Minibinder design against a bulb-type lectin domain

The chemical problem at this site is to cover nonpolar side chains without stranding the polar and charged groups interspersed among them. The target is a bulb-type lectin domain-containing protein from a marine metagenome, and the surface in question consists mostly of β-strands, with a few loop residues. All structures and outcomes here are computed, and none comes from a binding measurement.

Target sequence: MANSIINSQGRSVLHIDSDDGAITLAELKATNEATVVSADIVEMFWQTATSIAIDRGGTEVHTFTGTGHWNLTAAGTVLSGTNTADIGINVSGDSYAIIVVHKQYTGG

Starting binder, 70 residues: SPYGLSEEEVAALMEPAARRFIKIGLKHYTKEEVERQIRELFAAMFGEEYGEEALRRYRAAYAEYERANQ

Computed backbone of the complex, before any changes:
């Protein structure tokens, strides 16, 4: 029932399971990584009966409906917003998503 | 992987994804549609071989789910 995060070097994958939440940059750090200073959402799959709204630090950047897949890197874009802010997940009903983020580090 | 995820990192996504497709996907889609969705998800995001493996894992998880809910 809870959202979860898989952290790896340079990337994290967010599993969204019908739960609201804010994911902080600290939560994106794997044990052996340097401090994460920013993160860009680069790909998303979603399936929702209602909607999934994504915010960065409380500012909404996009709302997803239905079932879909968006590869932002292949489309030459990023999901816009302040990439140093929390990633906010806002759902209103049964929802599932896989969100890939690319991370930037101190000194990197 | 096109996003630099290792084989192990992609494999770690498969069991949780199967459980969620069973939990949520079957509320809204037929069994056949859900199978297509998980295969296509992993194929599109990570590569064709991962789509086939994710489908195999989904089917195993679905069989366990079906037995538990008889």
């Amino acid at each position: 029932m809870a959202n979860s995060i898989i952290n790896s070097q340079g990337r994290s994958v967010l599993h969204i399971d019908s739960d609201d939440g804010a994911i902080t940059l600290a939560e994106l750090k794997a044990t052996n990584e340097a401090t994460v200073v920013s993160a860009d959402i680069v790909e998303m799959f979603w399936q929702t009966a209602t909607s999934i709204a994504i915010d960065r630090g409380g500012t909404e950047v996009h709302t997803f409906t239905g079932t879909g897949h968006w590869n932002l890197t292949a489309a030459g874009t990023v999901l816009s917003g302040t990439n140093t802010a929390d990633i906010g997940i806002n759902v209103s009903g049964d929802s599932y998503a896989i969100i890939v983020v690319h991370k930037q580090y101190t000194g990197g | 992987s096109p996003y630099g995820l290792s084989e192990e990192e992609v494999a770690a996504l498969m069991e949780p994804a199967a459980r969620r497709f069973i939990k949520i996907g079957l509320k809204h889609y037929t069994k056949e549609e859900v199978e297509r969705q998980i295969r296509e998800l992993f194929a599109a995001m990570f590569g064709e071989e991962y789509g086939e493996e994710a489908l195999r894992r989904y089917r195993a998880a679905y069989a366990e789910y079906e037995r538990a809910n008889q």

The starting binder cannot be placed reliably on the target. Each candidate makes one change to the current lead, the best design up to that point, and is compared with it.

Candidate 1. Binding to the target is examined for G4Y, and the predicted result is a large gain over the starting design. The binder now has a defined position, with its loop residue Tyr4 just grazing target Arg11. So light a contact hardly explains the gain, though replacing a flexible glycine may also steady the loop. G4Y is carried forward.

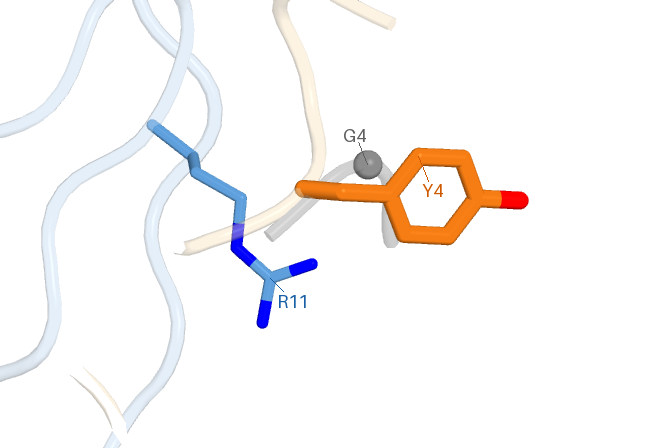
G4Y beside target Arg11, with the old side chain gray, the new one orange and target residues blue. These views use one predicted model apiece and draw its polar contacts as dashes; some don't hold up in repeat predictions, and the text doesn't count them.

Candidate 2. The E9K change is classed as affinity-neutral in the prediction. In the binder's first helix, Glu9 rests against target Ile6 and hydrogen-bonds to target Ser8. Lys9 does both and adds a hydrogen bond to the backbone of target Asn7, while binder Met45 gains contact with target Phe45 and Val100. Either charge seems acceptable beside these uncharged partners. The lead keeps Glu9.

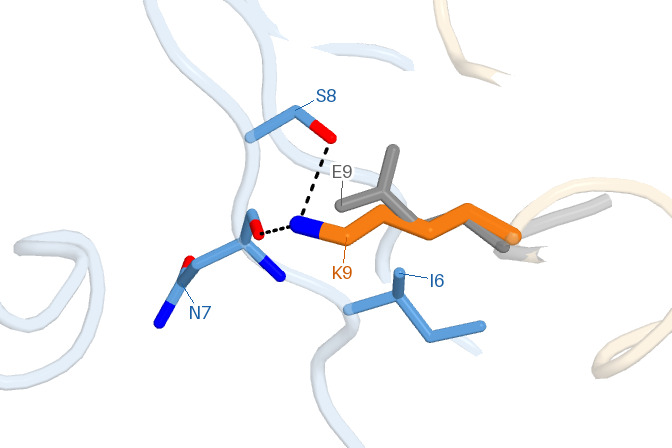
E9K with target Ile6, Asn7 and Ser8.

Candidate 3. In the L5K variant, predicted recognition of the target is far poorer than in the current lead. Binder Leu5, a loop residue, lies against target Arg11 and Val13, and with lysine there the model finds no dependable complex. Lysine probably covers valine less well and brings a positive charge close to the arginine. Leu5 stays.

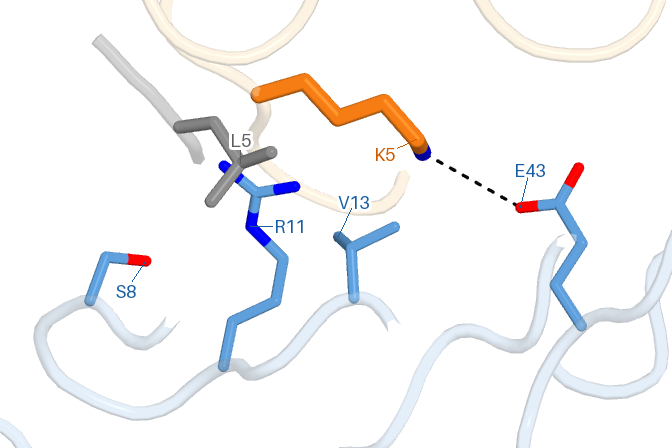
L5K with target Ser8, Arg11, Val13 and Glu43.

Candidate 4. M45F is predicted to weaken binding sharply. Met45, in the binder's second helix, fits against target Glu43 and Ile98, whereas the phenylalanine variant has no reliable placement. Both side chains are nonpolar, so shape is the likely issue: methionine can bend along a surface that a rigid ring may not fit. The change is dropped.

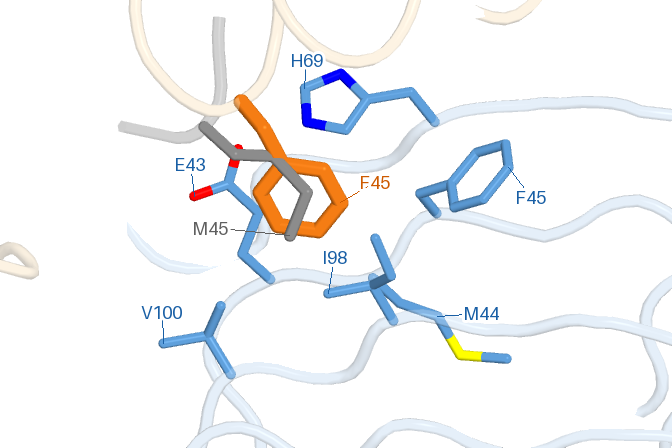
M45F with target Glu43, Met44, Phe45, His69, Ile98 and Val100.

Candidate 5. With L5G, engagement with the target likely fades a great deal in the model. Glycine removes the binder side chain that meets target Arg11 and Val13, and the binding mode becomes uncertain. Since both lysine and glycine fare badly, the position seems to need leucine's nonpolar bulk, and avoiding a positive charge is not enough. The lead is unchanged.

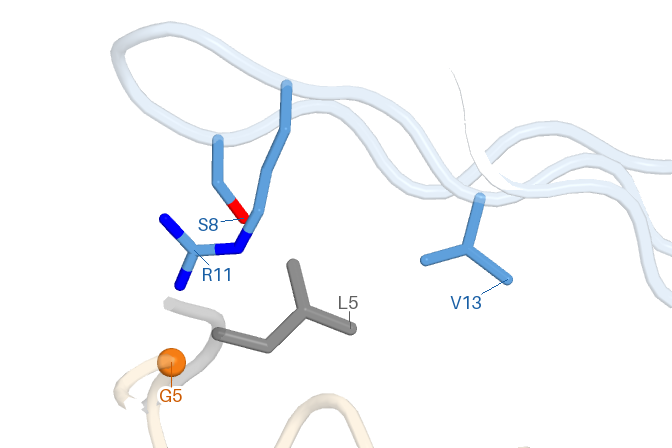
L5G with target Ser8, Arg11 and Val13.

Candidate 6. For K27H, the computed result is a large loss of binding relative to the current lead. Lys27, in the binder's first helix, forms a salt bridge with Asp94 in a target loop. Histidine is shorter and mostly uncharged at neutral pH, so it probably cannot sustain that pairing, and no convincing complex emerges. Lys27 is retained.

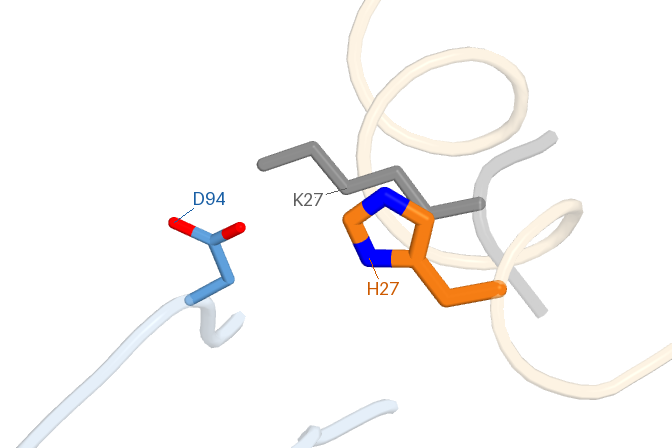
K27H with target Asp94.

Candidate 7. L41K is classed as strongly affinity-reducing in the prediction. Leu41, in the binder's second helix, sits against target Phe45, and the lysine variant cannot be positioned with confidence. A long, charged side chain may be hard to accommodate beside that aromatic ring, where it would have to give up contact with water. The change is discarded.

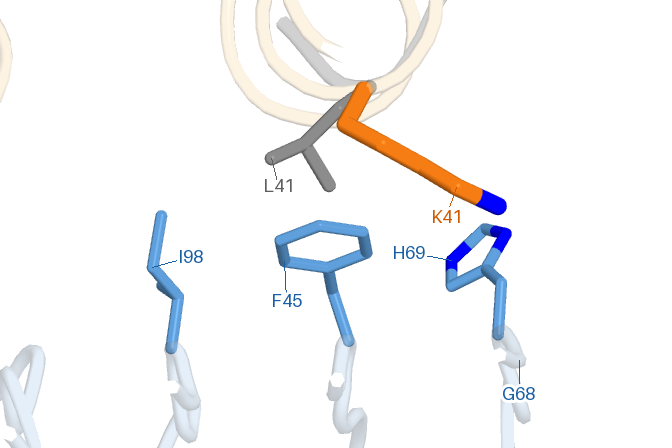
L41K with target Phe45, Gly68, His69 and Ile98.

Candidate 8. In the L41G variant, predicted recognition is greatly improved over the current lead. Binder Gly41 only brushes target Phe45, but contacts shift along the first helix. Binder Arg20 leaves target Asp17 and hydrogen-bonds to the backbone of target Ser95, while binder His28 gains contact with target Ala49 and a hydrogen bond to target Asp94. Binder Ile24 loses target Ser95, and the backbone of binder Gly25 loses its hydrogen bond to target Gln47. Taken with the lysine result, this suggests that room at position 41 lets the helices settle better. L41G joins the lead.

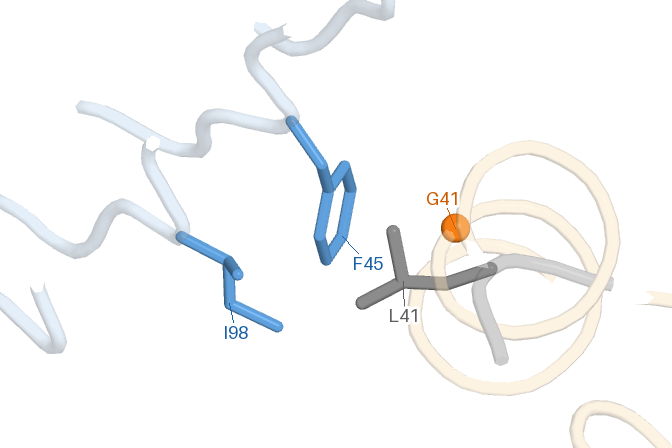
L41G with target Phe45 and Ile98.

Candidate 9. L13W is expected to weaken binding severely. Leu13, in the binder's first helix, nestles against target Ile6 and His15. With tryptophan the model offers no trustworthy arrangement, plausibly because the broad indole ring does not fit the space that leucine occupies. Leu13 stays.

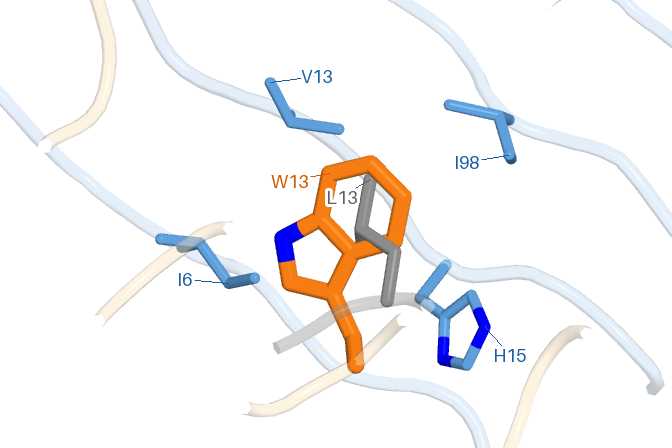
L13W with target Ile6, Val13, His15 and Ile98.

Candidate 10. With Y3H, modelled engagement with the target likely intensifies. In the binder's N-terminal loop, Tyr3 only skims target Gly10, Arg11 and His102, and His3 makes no consistent contact at all. Its neighbor Tyr4, however, now reaches target Val13 and Val100. The benefit may be indirect, with the smaller ring allowing the loop to lay Tyr4 on those nonpolar residues. Y3H is carried forward.

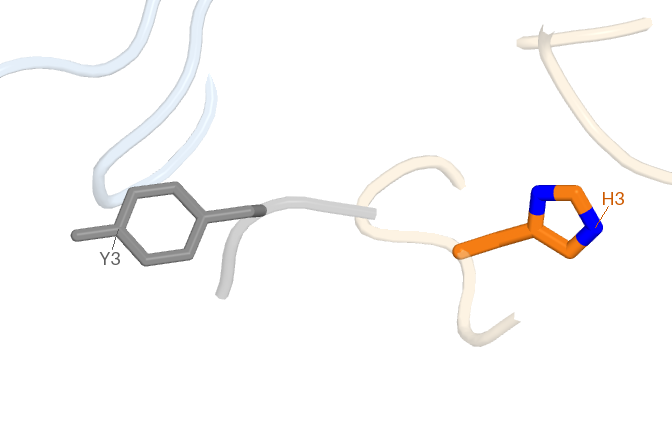
Y3H, with the old binder laid onto the new pose and no target residue close enough to be drawn.

Candidate 11. For Y4G, predicted binding is about level with the current lead. Binder Tyr4 covers target Arg11, Val13 and Val100, whereas Gly4 makes a backbone hydrogen bond to target Ser8. Binder His3 now hydrogen-bonds to target Arg11 and contacts target Val100, and binder Leu5 reaches target Ile6. Binder Leu13 loses that isoleucine, and binder Arg20 loses target Met1 and the Ser95 backbone. The rearranged loop apparently compensates, so the value of Tyr4 depends on the rest of the design. The lead keeps Tyr4.

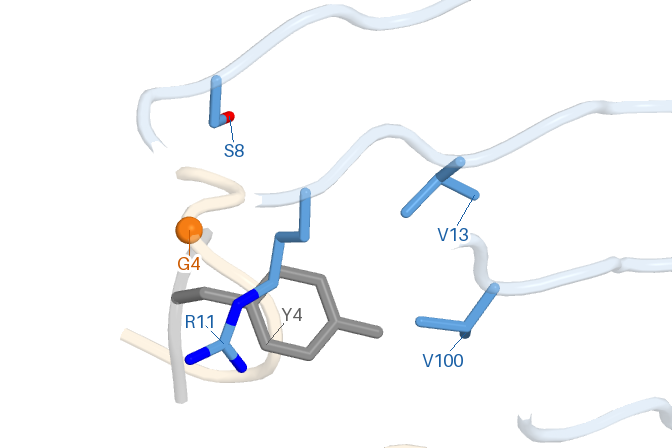
Y4G with target Ser8, Arg11, Val13 and Val100.

Candidate 12. L13Y is classed as strongly affinity-reducing by the model. Binder Leu13 now touches target Ile6, Val13 and His15, and substituting tyrosine leaves the complex poorly defined. Tyrosine and tryptophan both fare badly here, which suggests a space suited to a compact aliphatic side chain and not to a large, flat ring. The change is dropped.

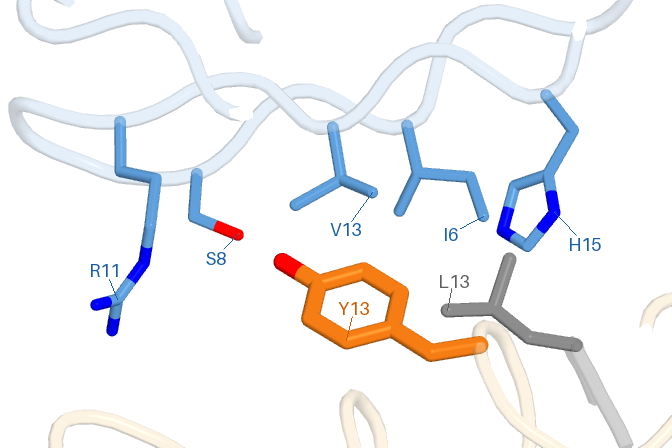
L13Y with target Ile6, Ser8, Arg11, Val13 and His15.

Candidate 13. In the F21S variant, predicted recognition is much poorer than in the current lead. Phe21, in the binder's first helix, lies against target Phe45, Gln47 and Tyr96. Ser21 hydrogen-bonds to Gln47 through both side chain and backbone but leaves the aromatic partners. Elsewhere, binder Leu5 gains target Ile6 and binder Leu13 gains target Tyr96 and Ile98, while binder Tyr4 loses target Val100 and binder Arg20 loses target Met1 and Ser95. The new hydrogen bonds seem a poor exchange for the ring. Phe21 stays.

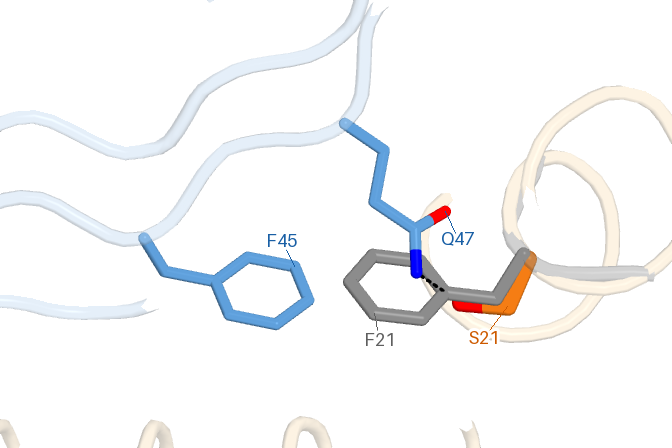
F21S with target Phe45 and Gln47, the old binder laid onto the new pose.

Candidate 14. Q37R is predicted to weaken binding greatly. From the binder's second helix, Gln37 hydrogen-bonds to target Gln47 and Thr67 and also leans on the threonine. Arg37 still touches Thr67 and bonds to its backbone, but the link to Gln47 is gone, and distant contacts shift as they do with F21S. Glutamine's amide can both donate and accept hydrogen bonds, which probably suits this polar pair better than a longer side chain that only donates. Gln37 is retained.

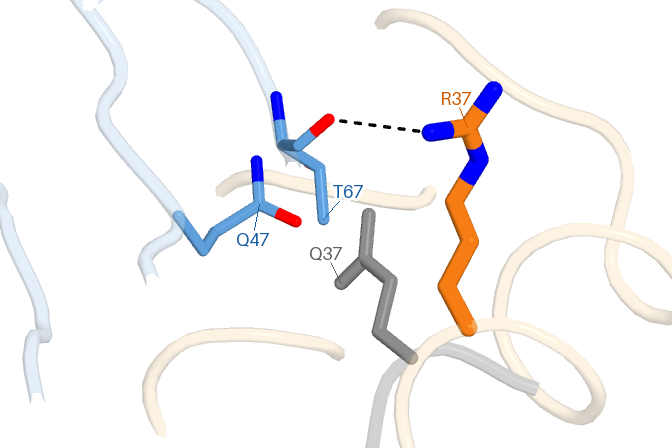
Q37R with target Gln47 and Thr67.

Candidate 15. With F21T, computed engagement with the target likely falls steeply. Threonine replaces the binder ring that spans target Phe45, Gln47 and Tyr96, and no reliable binding mode remains. As with serine, a small hydroxyl-bearing side chain appears unable to fill the space between the target's aromatic residues. The lead is unchanged.

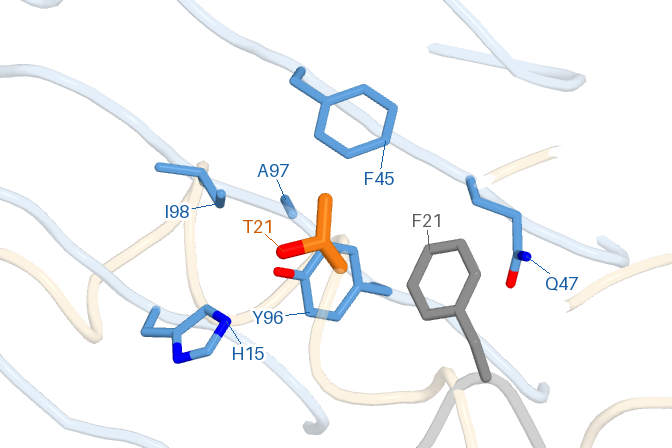
F21T laid onto the earlier design's pose, with target His15, Phe45, Gln47, Tyr96 and Ile98.

Candidate 16. For H28P, the predicted result is a large loss of binding relative to the current lead. His28, at the end of the binder's first helix, contacts target Ala49 and Asp94 and hydrogen-bonds to the aspartate. The proline variant has no dependable placement. Proline cannot donate that bond and may also distort the helix end, and this candidate does not separate the two effects. His28 stays.

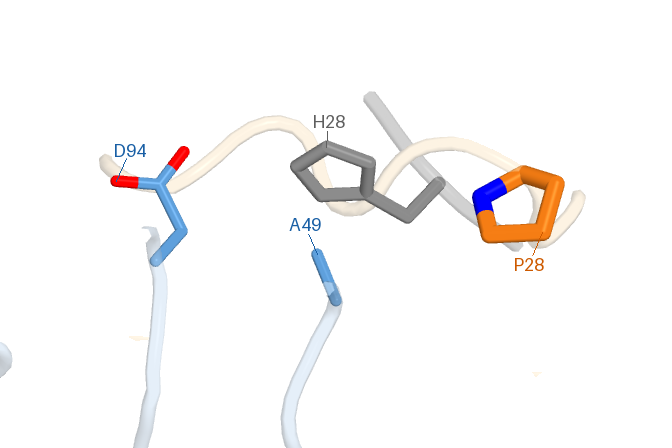
H28P with target Ala49 and Asp94.

Candidate 17. I24T is classed as affinity-reducing in the prediction. Ile24, in the binder's first helix, rests against target Asp94, and Thr24 touches both that residue and target Ala49. Binder Pro16 gains target His15 and binder Phe42 gains target Phe45, while binder Arg20 loses target Met1. These contacts do not readily explain the decline, although threonine offers less nonpolar surface and favors helices less than isoleucine does. The change is discarded.

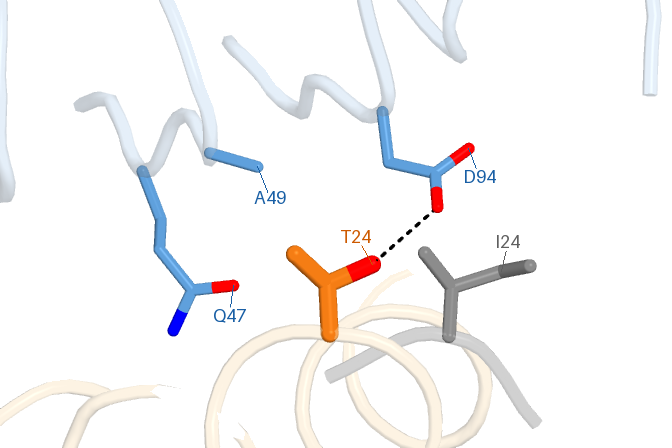
I24T with target Gln47, Ala49 and Asp94.

Candidate 18. In the G25T variant, predicted recognition is far poorer than in the current lead. Gly25, in the binder's first helix, makes only faint contact with target Gln47, whereas Thr25 presses against it and forms a hydrogen bond. Binder Arg20 gains a hydrogen bond to target Ser18, and binder Tyr4 loses target Val13. Despite the added bonds, a branched side chain may crowd a spot where the helix needs to approach closely. Gly25 is retained.

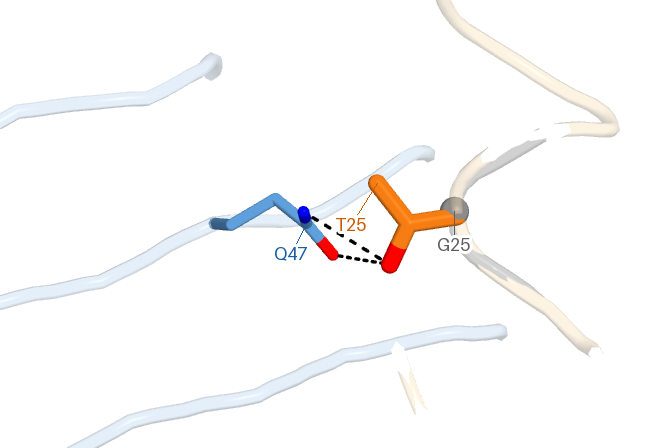
G25T with target Gln47.

The best design overall is candidate 10, which carries Y3H, G4Y and L41G. Its modelled interface is confident, and it is predicted to bind far better than the starting design.

Final binder: SPHYLSEEEVAALMEPAARRFIKIGLKHYTKEEVERQIREGFAAMFGEEYGEEALRRYRAAYAEYERANQ

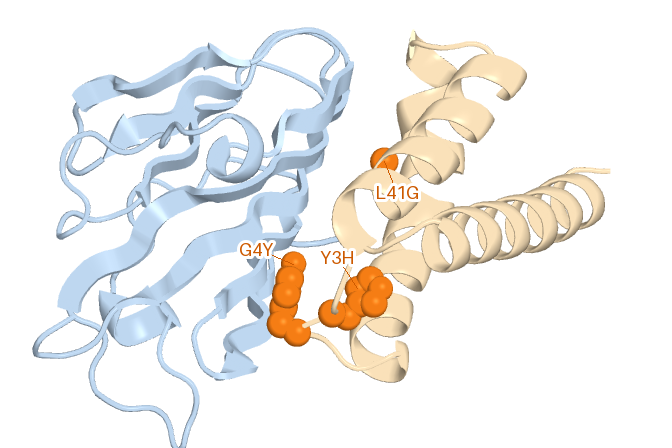
The whole final complex, with the target pale blue, the binder pale orange and side chains that differ from the start as orange spheres.

Against this target, the predictions favor well-fitted nonpolar side chains on the strands. That means leucine at binder position 5 over target Val13, leucine at 13 against target Ile6, Val13 and His15, phenylalanine at 21 against target Phe45 and Tyr96, and flexible methionine at 45 near target Glu43 and Ile98. Among the polar contacts, they favor binder Lys27 and His28 facing target Asp94, with Ile24 alongside, and binder Gln37 bridging target Gln47 and Thr67. They also favor leaving room, with glycine at binder position 41 beside target Phe45 and at 25 beside target Gln47.

There is more latitude near the binder's N-terminus. Histidine is preferred to tyrosine at position 3, position 4 accepts tyrosine or glycine once His3 and Gly41 are in place, and position 9 accepts glutamate or lysine. The predictions argue against aromatic rings at binder positions 13 and 45, lysine at 5 and 41, proline at 28, and small polar replacements at 21 and 24. They also give no reason to chase extra hydrogen bonds at the expense of fit.